Side-chain substitutions in a minibinder against a zinc finger protein

The target is a zinc finger protein from Eubacteriales: MNKSREIVCIVCPNGCRMNVAYDENNEVTLVENASCKKGEEYAVNEIQFPKRSITSTVGVINGVLPLVSVRTDKPIPKEKISAALDEIKKIRLEAPVTFHQIIINDLLGTGAQLISTKEVTKVEKL

The starting binder is: SKKALVELVKEVLEEVAESGAETLEEIREELAKILRRRRRRQGVPISEQQEEIIIEELAIMMYEAGPDPYEVLANAIDNMVDILLR

Modelled complex:
């Protein structure tokens, strides 16, 4: 069964609109309207290696709030999302947490950072 | 229970997404309205502090999420509830 998808190339300023045909296994069978090889490779990559941004929450120790939201700074491969969420689930941060604090510099070798989306100040004990 | 709170939060997320709220403030306001209404209907006991945390963190996650927030946020909701009910 063939599927198709329109993909707009972001590799160069031309912004080629490509039509990409692929099978049920996400293997590309045809790329139409690619002006260059890099555009064709981009289109193939977008179909064969789908990516998504992720967001989650992690626990915060000694913070005014017991948790903070986190996200990846860019999309990661779809097949790595489950492992990434498992790794994120294990994280516990010590307050203070600063806005956009880098929690993991290279999440599972994807090149994406895991960052906080909010500041959490340390609770003051009297 | 944990499962009841997770289900409630997921339902609230879906309704807020359908509302068309776009700014962080709009999302927060819709979440607060919808969460409080649905919580009363389902009777899930959480504190006012827990409710405020859920509203704020969900609003941030929805605002920061990419074009397909529901699949990714389902796991985040589980984590959030685990932490809050600990």

Every structure and effect on binding described here is computed, and none is measured.

The first trial gives the binder valine in place of Glu14, which has no steady target contact, and isoleucine in place of Val72, which touches target Ile54. With both mutations, predicted binding is far better. Val14 makes no steady contact either, while Ile72 reaches target Ile54, Thr55 and Ile81. Fuller hydrophobic packing is plausible, although neither mutation is tested alone. This design becomes the template, the best so far, on which subsequent mutations are made.

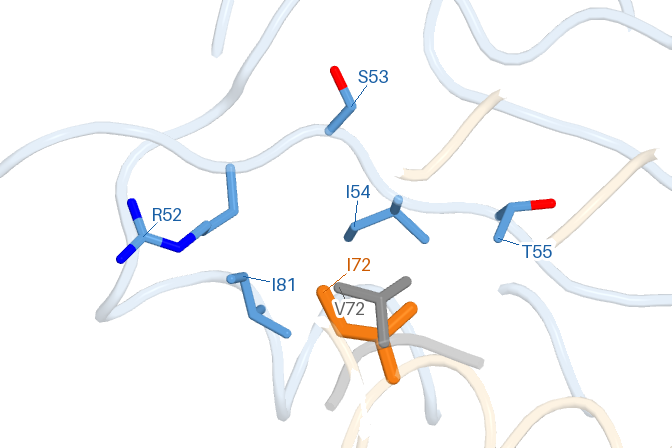
Isoleucine (orange) in place of binder Val72 (gray), with target Ile54, Thr55 and Ile81 (blue). Each close-up shows one of several predicted models, with close polar atoms joined by dashes; the text counts only contacts that most of the models share.

The second trial puts arginine in place of Glu57, which hydrogen-bonds to target Ser69 and pairs with target Lys118, and alanine in place of Ile83, which covers target Thr57 to Gly59, Pro66 and Leu67. Computed binding falls sharply, and no reliable pose emerges. Charge reversal, lost packing or both could be responsible.

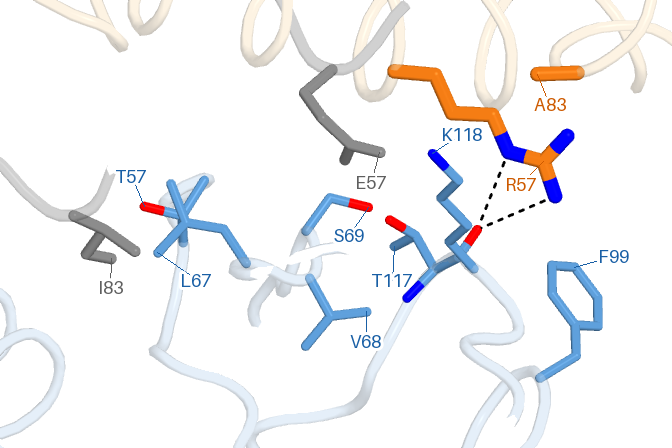
Arginine and alanine in place of binder Glu57 and Ile83, with target Leu67, Ser69 and Lys118.

Next comes phenylalanine in place of Met61, which lies against target Thr55, Ser56 and Ser69. Following this mutation, the binder is expected to bind far less tightly. Its placement becomes uncertain, perhaps because a rigid ring cannot fit where flexible methionine does.

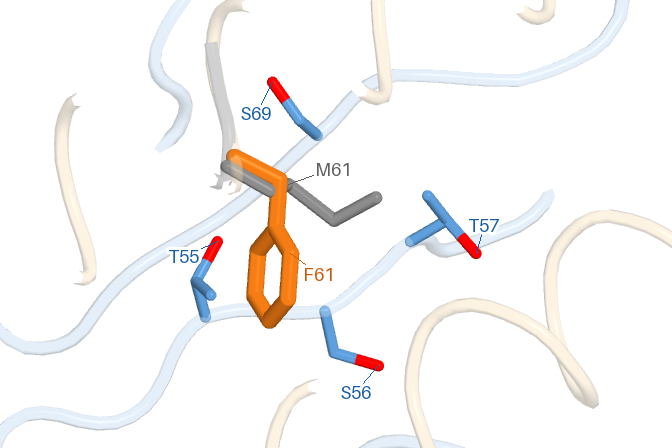
Phenylalanine in place of binder Met61, overlaid on the template's pose, with target Thr55, Ser56 and Ser69.

The fourth trial places phenylalanine in place of Leu84, which touches target Leu67. If this change is made, predicted binding is much worse. The ring keeps that contact, but binder Met80 loses target Thr57, suggesting that the bulk disturbs neighbouring packing.

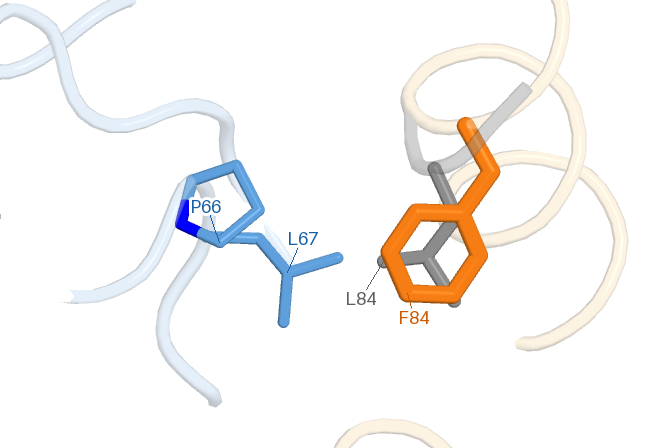
Phenylalanine in place of binder Leu84, with target Pro66 and Leu67.

The fifth tests asparagine in place of Met80, which rests on target Thr57. Modelled binding drops steeply, leaving no dependable pose. A short polar amide probably cannot replace the long nonpolar side chain.

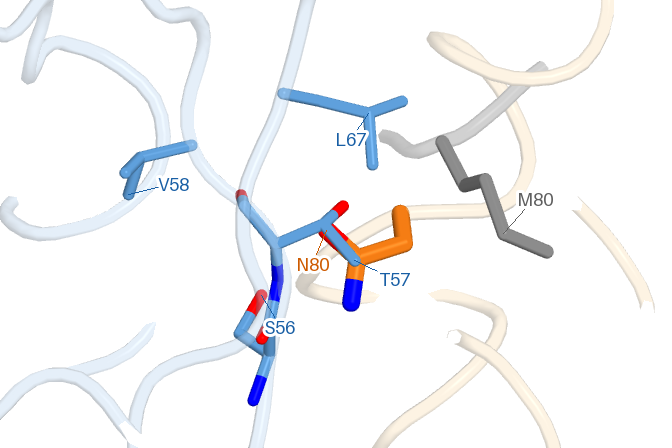
Asparagine in place of binder Met80, overlaid on the template's pose, with target Thr57 and Leu67.

Still on the first trial's template, the sixth introduces arginine in place of Asn75, which touches target Leu85. The binder is then predicted to bind more tightly. Arg75 keeps the contact and adds a salt bridge to target Asp86, so its length and positive charge appear to suit this helix. The mutation joins the template.

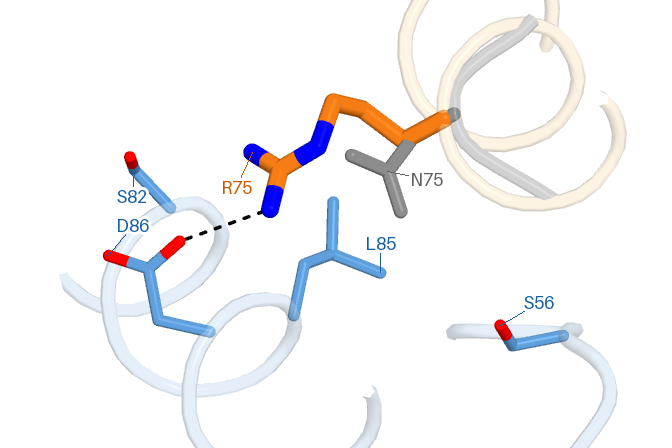
Arginine in place of binder Asn75, with target Leu85 and Asp86.

The seventh trial combines arginine in place of Glu64 with aspartate in place of Arg75, residues that form salt bridges with target Arg71 and Asp86 respectively. With both changes, expected binding is far worse. Arg64 faces the like charge of target Arg71, and Asp75 pairs with target Lys89 instead. Repulsion and the loss of the original bridges may both contribute.

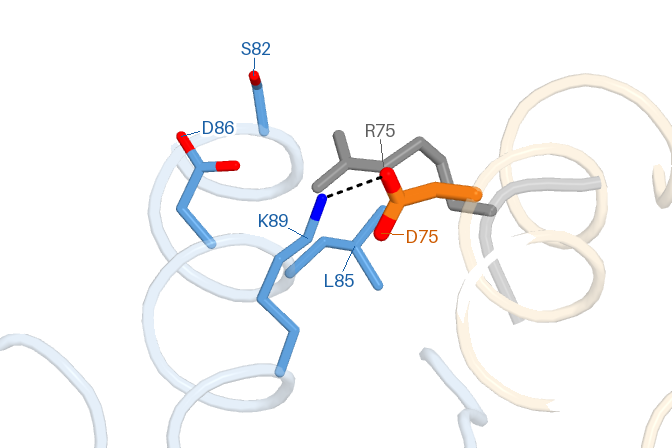
Aspartate in place of binder Arg75, with target Leu85, Asp86 and Lys89.

The eighth puts tryptophan in place of Ile83, which contacts target Val58, Gly59, Pro66 and Leu67. Computed binding is about level with the template, which keeps isoleucine. The ring exchanges target Pro66 for Arg92, suggesting room for bulk but little benefit from it.

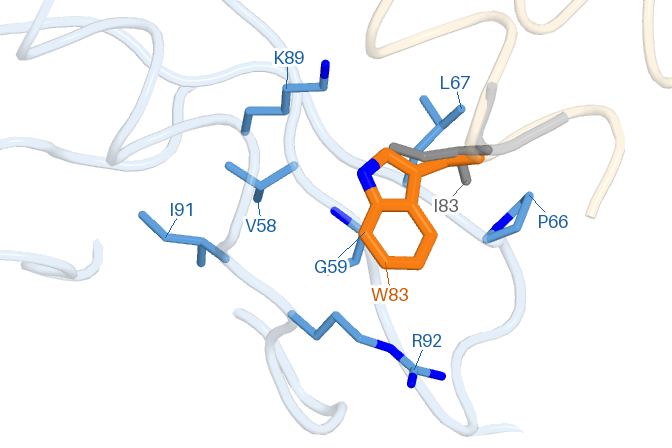
Tryptophan in place of binder Ile83, with target Val58, Pro66, Leu67 and Arg92.

The ninth tests histidine in place of Glu64, which touches target Thr117 and pairs with target Arg71. Following this mutation, tighter binding is predicted. His64 lies against that arginine without a salt bridge, while binder Glu57 gains a backbone hydrogen bond to target Ser69 and binder Ile60 meets target Thr117. Some contacts with target Thr57 disappear, so the contacts offer no simple explanation. His64 is carried forward.

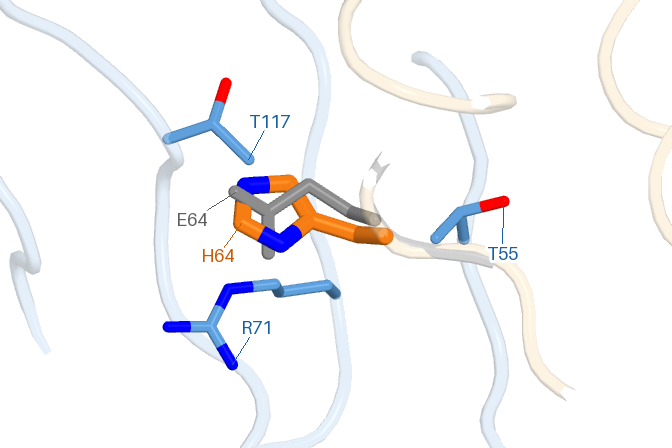
Histidine in place of binder Glu64, with target Thr55, Arg71 and Thr117.

The tenth trial pairs serine in place of Ala76, which touches target Ser56, with phenylalanine in place of Ile83, on the patch around target Val58 and Leu67. If both are made, predicted binding is worse. Ser76 hydrogen-bonds to target Ser56 and the Thr55 backbone, and Phe83 trades target Pro66 for Thr57 and Arg92. Burying a hydroxyl may cost more than its bonds return, but the two effects are not separated.

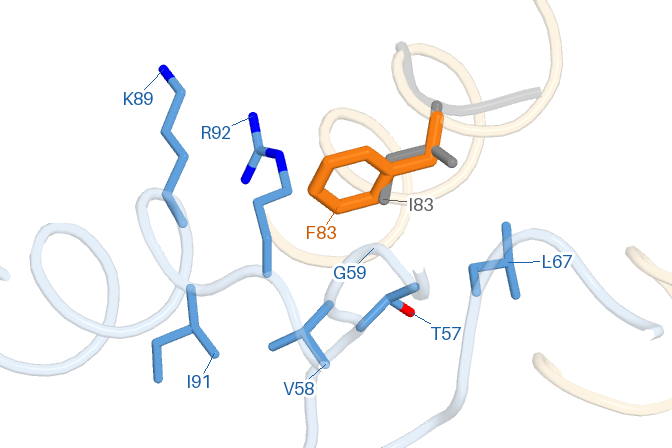
Phenylalanine in place of binder Ile83, with target Thr57, Val58, Leu67 and Arg92.

The eleventh has threonine in place of Ile53, which covers target Leu65, Pro66 and Leu67, and phenylalanine in place of Met61, which meets target Thr55 and Ser56. Modelled binding is sharply down, with no trustworthy pose. Phe61 alone does likewise, so the effect of Thr53 remains unknown.

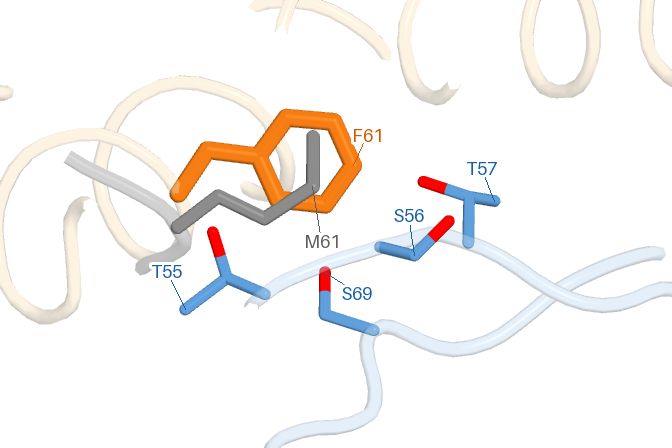
Phenylalanine in place of binder Met61, superposed on the template's pose, with target Thr55, Ser56 and Thr57.

The twelfth introduces asparagine in place of Asp68, a loop residue paired with target Arg52. The binder is then expected to bind less tightly. Asn68 has no lasting contact, and since its size is nearly unchanged, the missing charge is the likely cause.

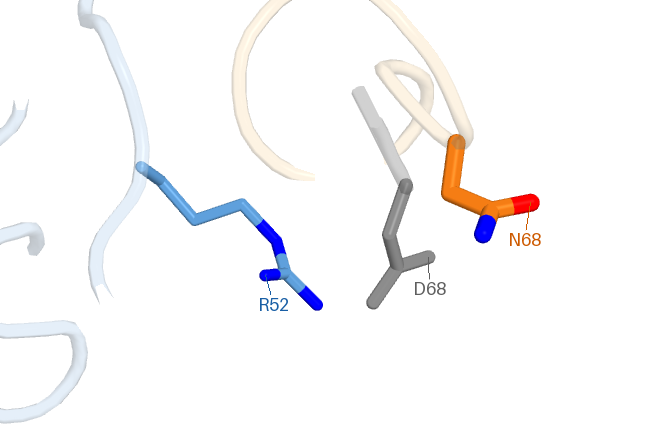
Asparagine in place of binder Asp68, with target Arg52.

Then comes isoleucine in place of Asn79, which hydrogen-bonds to target Ser56 and touches target Lys89. With this mutation, predicted binding is worse. Ile79 meets target Thr57 and Lys89, but its side chain cannot hydrogen-bond, and binder Glu57 and Met61 lose backbone bonds too. New contacts elsewhere apparently do not compensate.

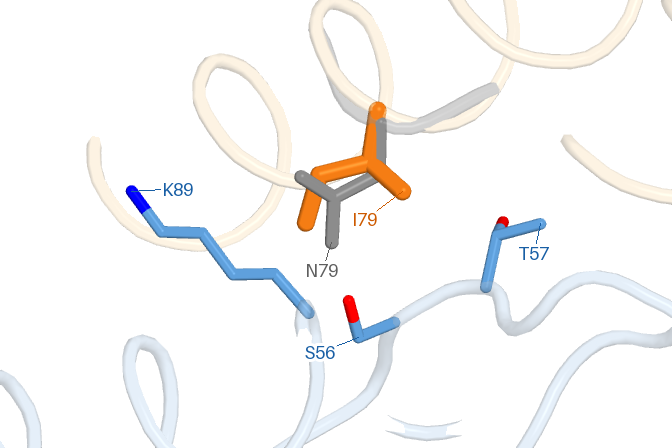
Isoleucine in place of binder Asn79, with target Ser56, Thr57 and Lys89.

The fourteenth trial puts proline in place of Ala65, which grazes target Thr55, and lysine in place of Arg75, the partner of target Leu85 and Asp86. Computed binding falls far below the template's. Pro65 makes no stable contact, and Lys75 retains the packing without the salt bridge. Lysine's shorter reach or a loop constrained by proline could account for this.

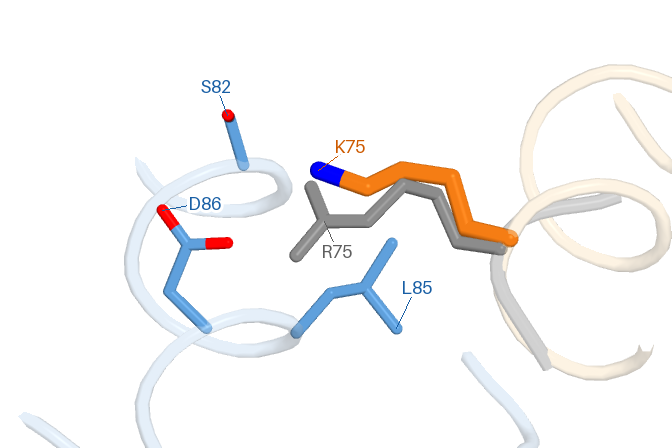
Lysine in place of binder Arg75, with target Ser82, Leu85 and Asp86.

The fifteenth combines asparagine in place of Ile72, which sits among target Ile54, Ile81 and Leu85, with valine in place of Arg75, which pairs with target Asp86. Following these mutations, much weaker binding is predicted. Asn72 only brushes target Ile81 and Leu85, and Val75 touches that leucine but forms no salt bridge. Both losses plausibly matter.

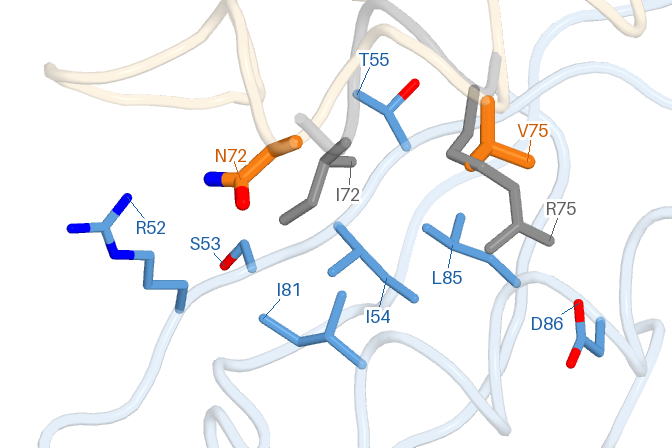
Asparagine and valine in place of binder Ile72 and Arg75, with target Ile54, Ile81, Leu85 and Asp86.

The sixteenth tests isoleucine in place of Met80, against target Thr57. If this is done, modelled binding is worse. The contact persists, but binder Asn79 loses target Lys89. Together with the asparagine result, this suggests that methionine's length and flexibility matter as well as its nonpolar character.

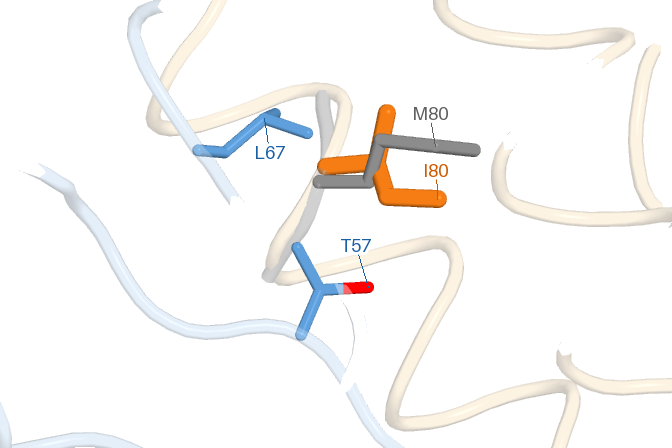
Isoleucine in place of binder Met80, with target Thr57 and Leu67.

The seventeenth has glycine in place of Ile72, the neighbour of target Ile54, Ile81 and Leu85. Predicted binding drops greatly. Gly72 scarcely reaches the leucine, and binder Asn79 loses its bond to target Ser56. Glycine probably leaves the hydrophobic patch unfilled and may also loosen the binder's helix.

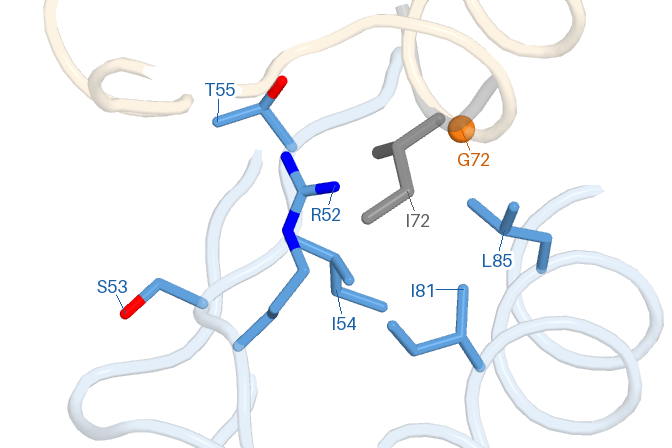
Glycine in place of binder Ile72, with target Ile54, Ile81 and Leu85.

The best design is therefore that of the ninth trial, carrying Val14, His64, Ile72 and Arg75 and predicted to bind far better than the starting binder: SKKALVELVKEVLVEVAESGAETLEEIREELAKILRRRRRRQGVPISEQQEEIIIEELAIMMYHAGPDPYEILARAIDNMVDILLR

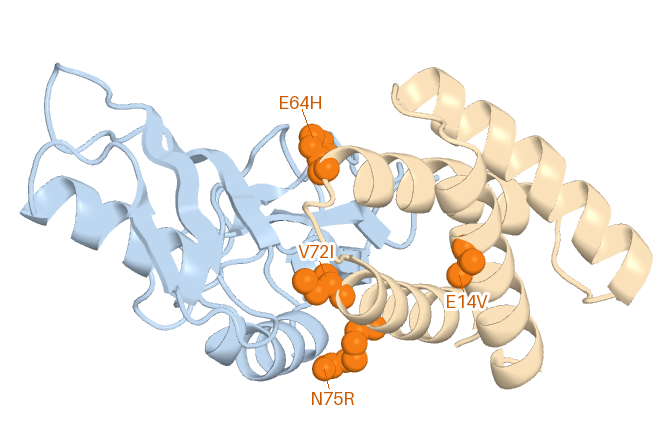
The final complex, with the target pale blue, the binder pale orange and side chains that differ from the start as orange spheres.

Against this target, the predictions favor a substantial hydrophobic side chain at binder position 72, such as isoleucine, to cover target Ile54, Ile81 and Leu85. Along the target strand from Thr55 to Thr57, they favor flexible methionines at binder positions 61 and 80 and a hydrogen-bonding asparagine at 79. Arginine at 75 and aspartate at 68 complement target Asp86 and Arg52, although histidine at 64 is preferred to a glutamate that pairs with target Arg71. Leucine suits position 84, while 83 accepts isoleucine or tryptophan. Binder Ile53 and Glu57 seem worth retaining, though neither is changed alone. The predictions disfavor phenylalanine at 61 or 84, shorter side chains at 80, glycine at 72, and removal of the charge at 68 or the amide at 79.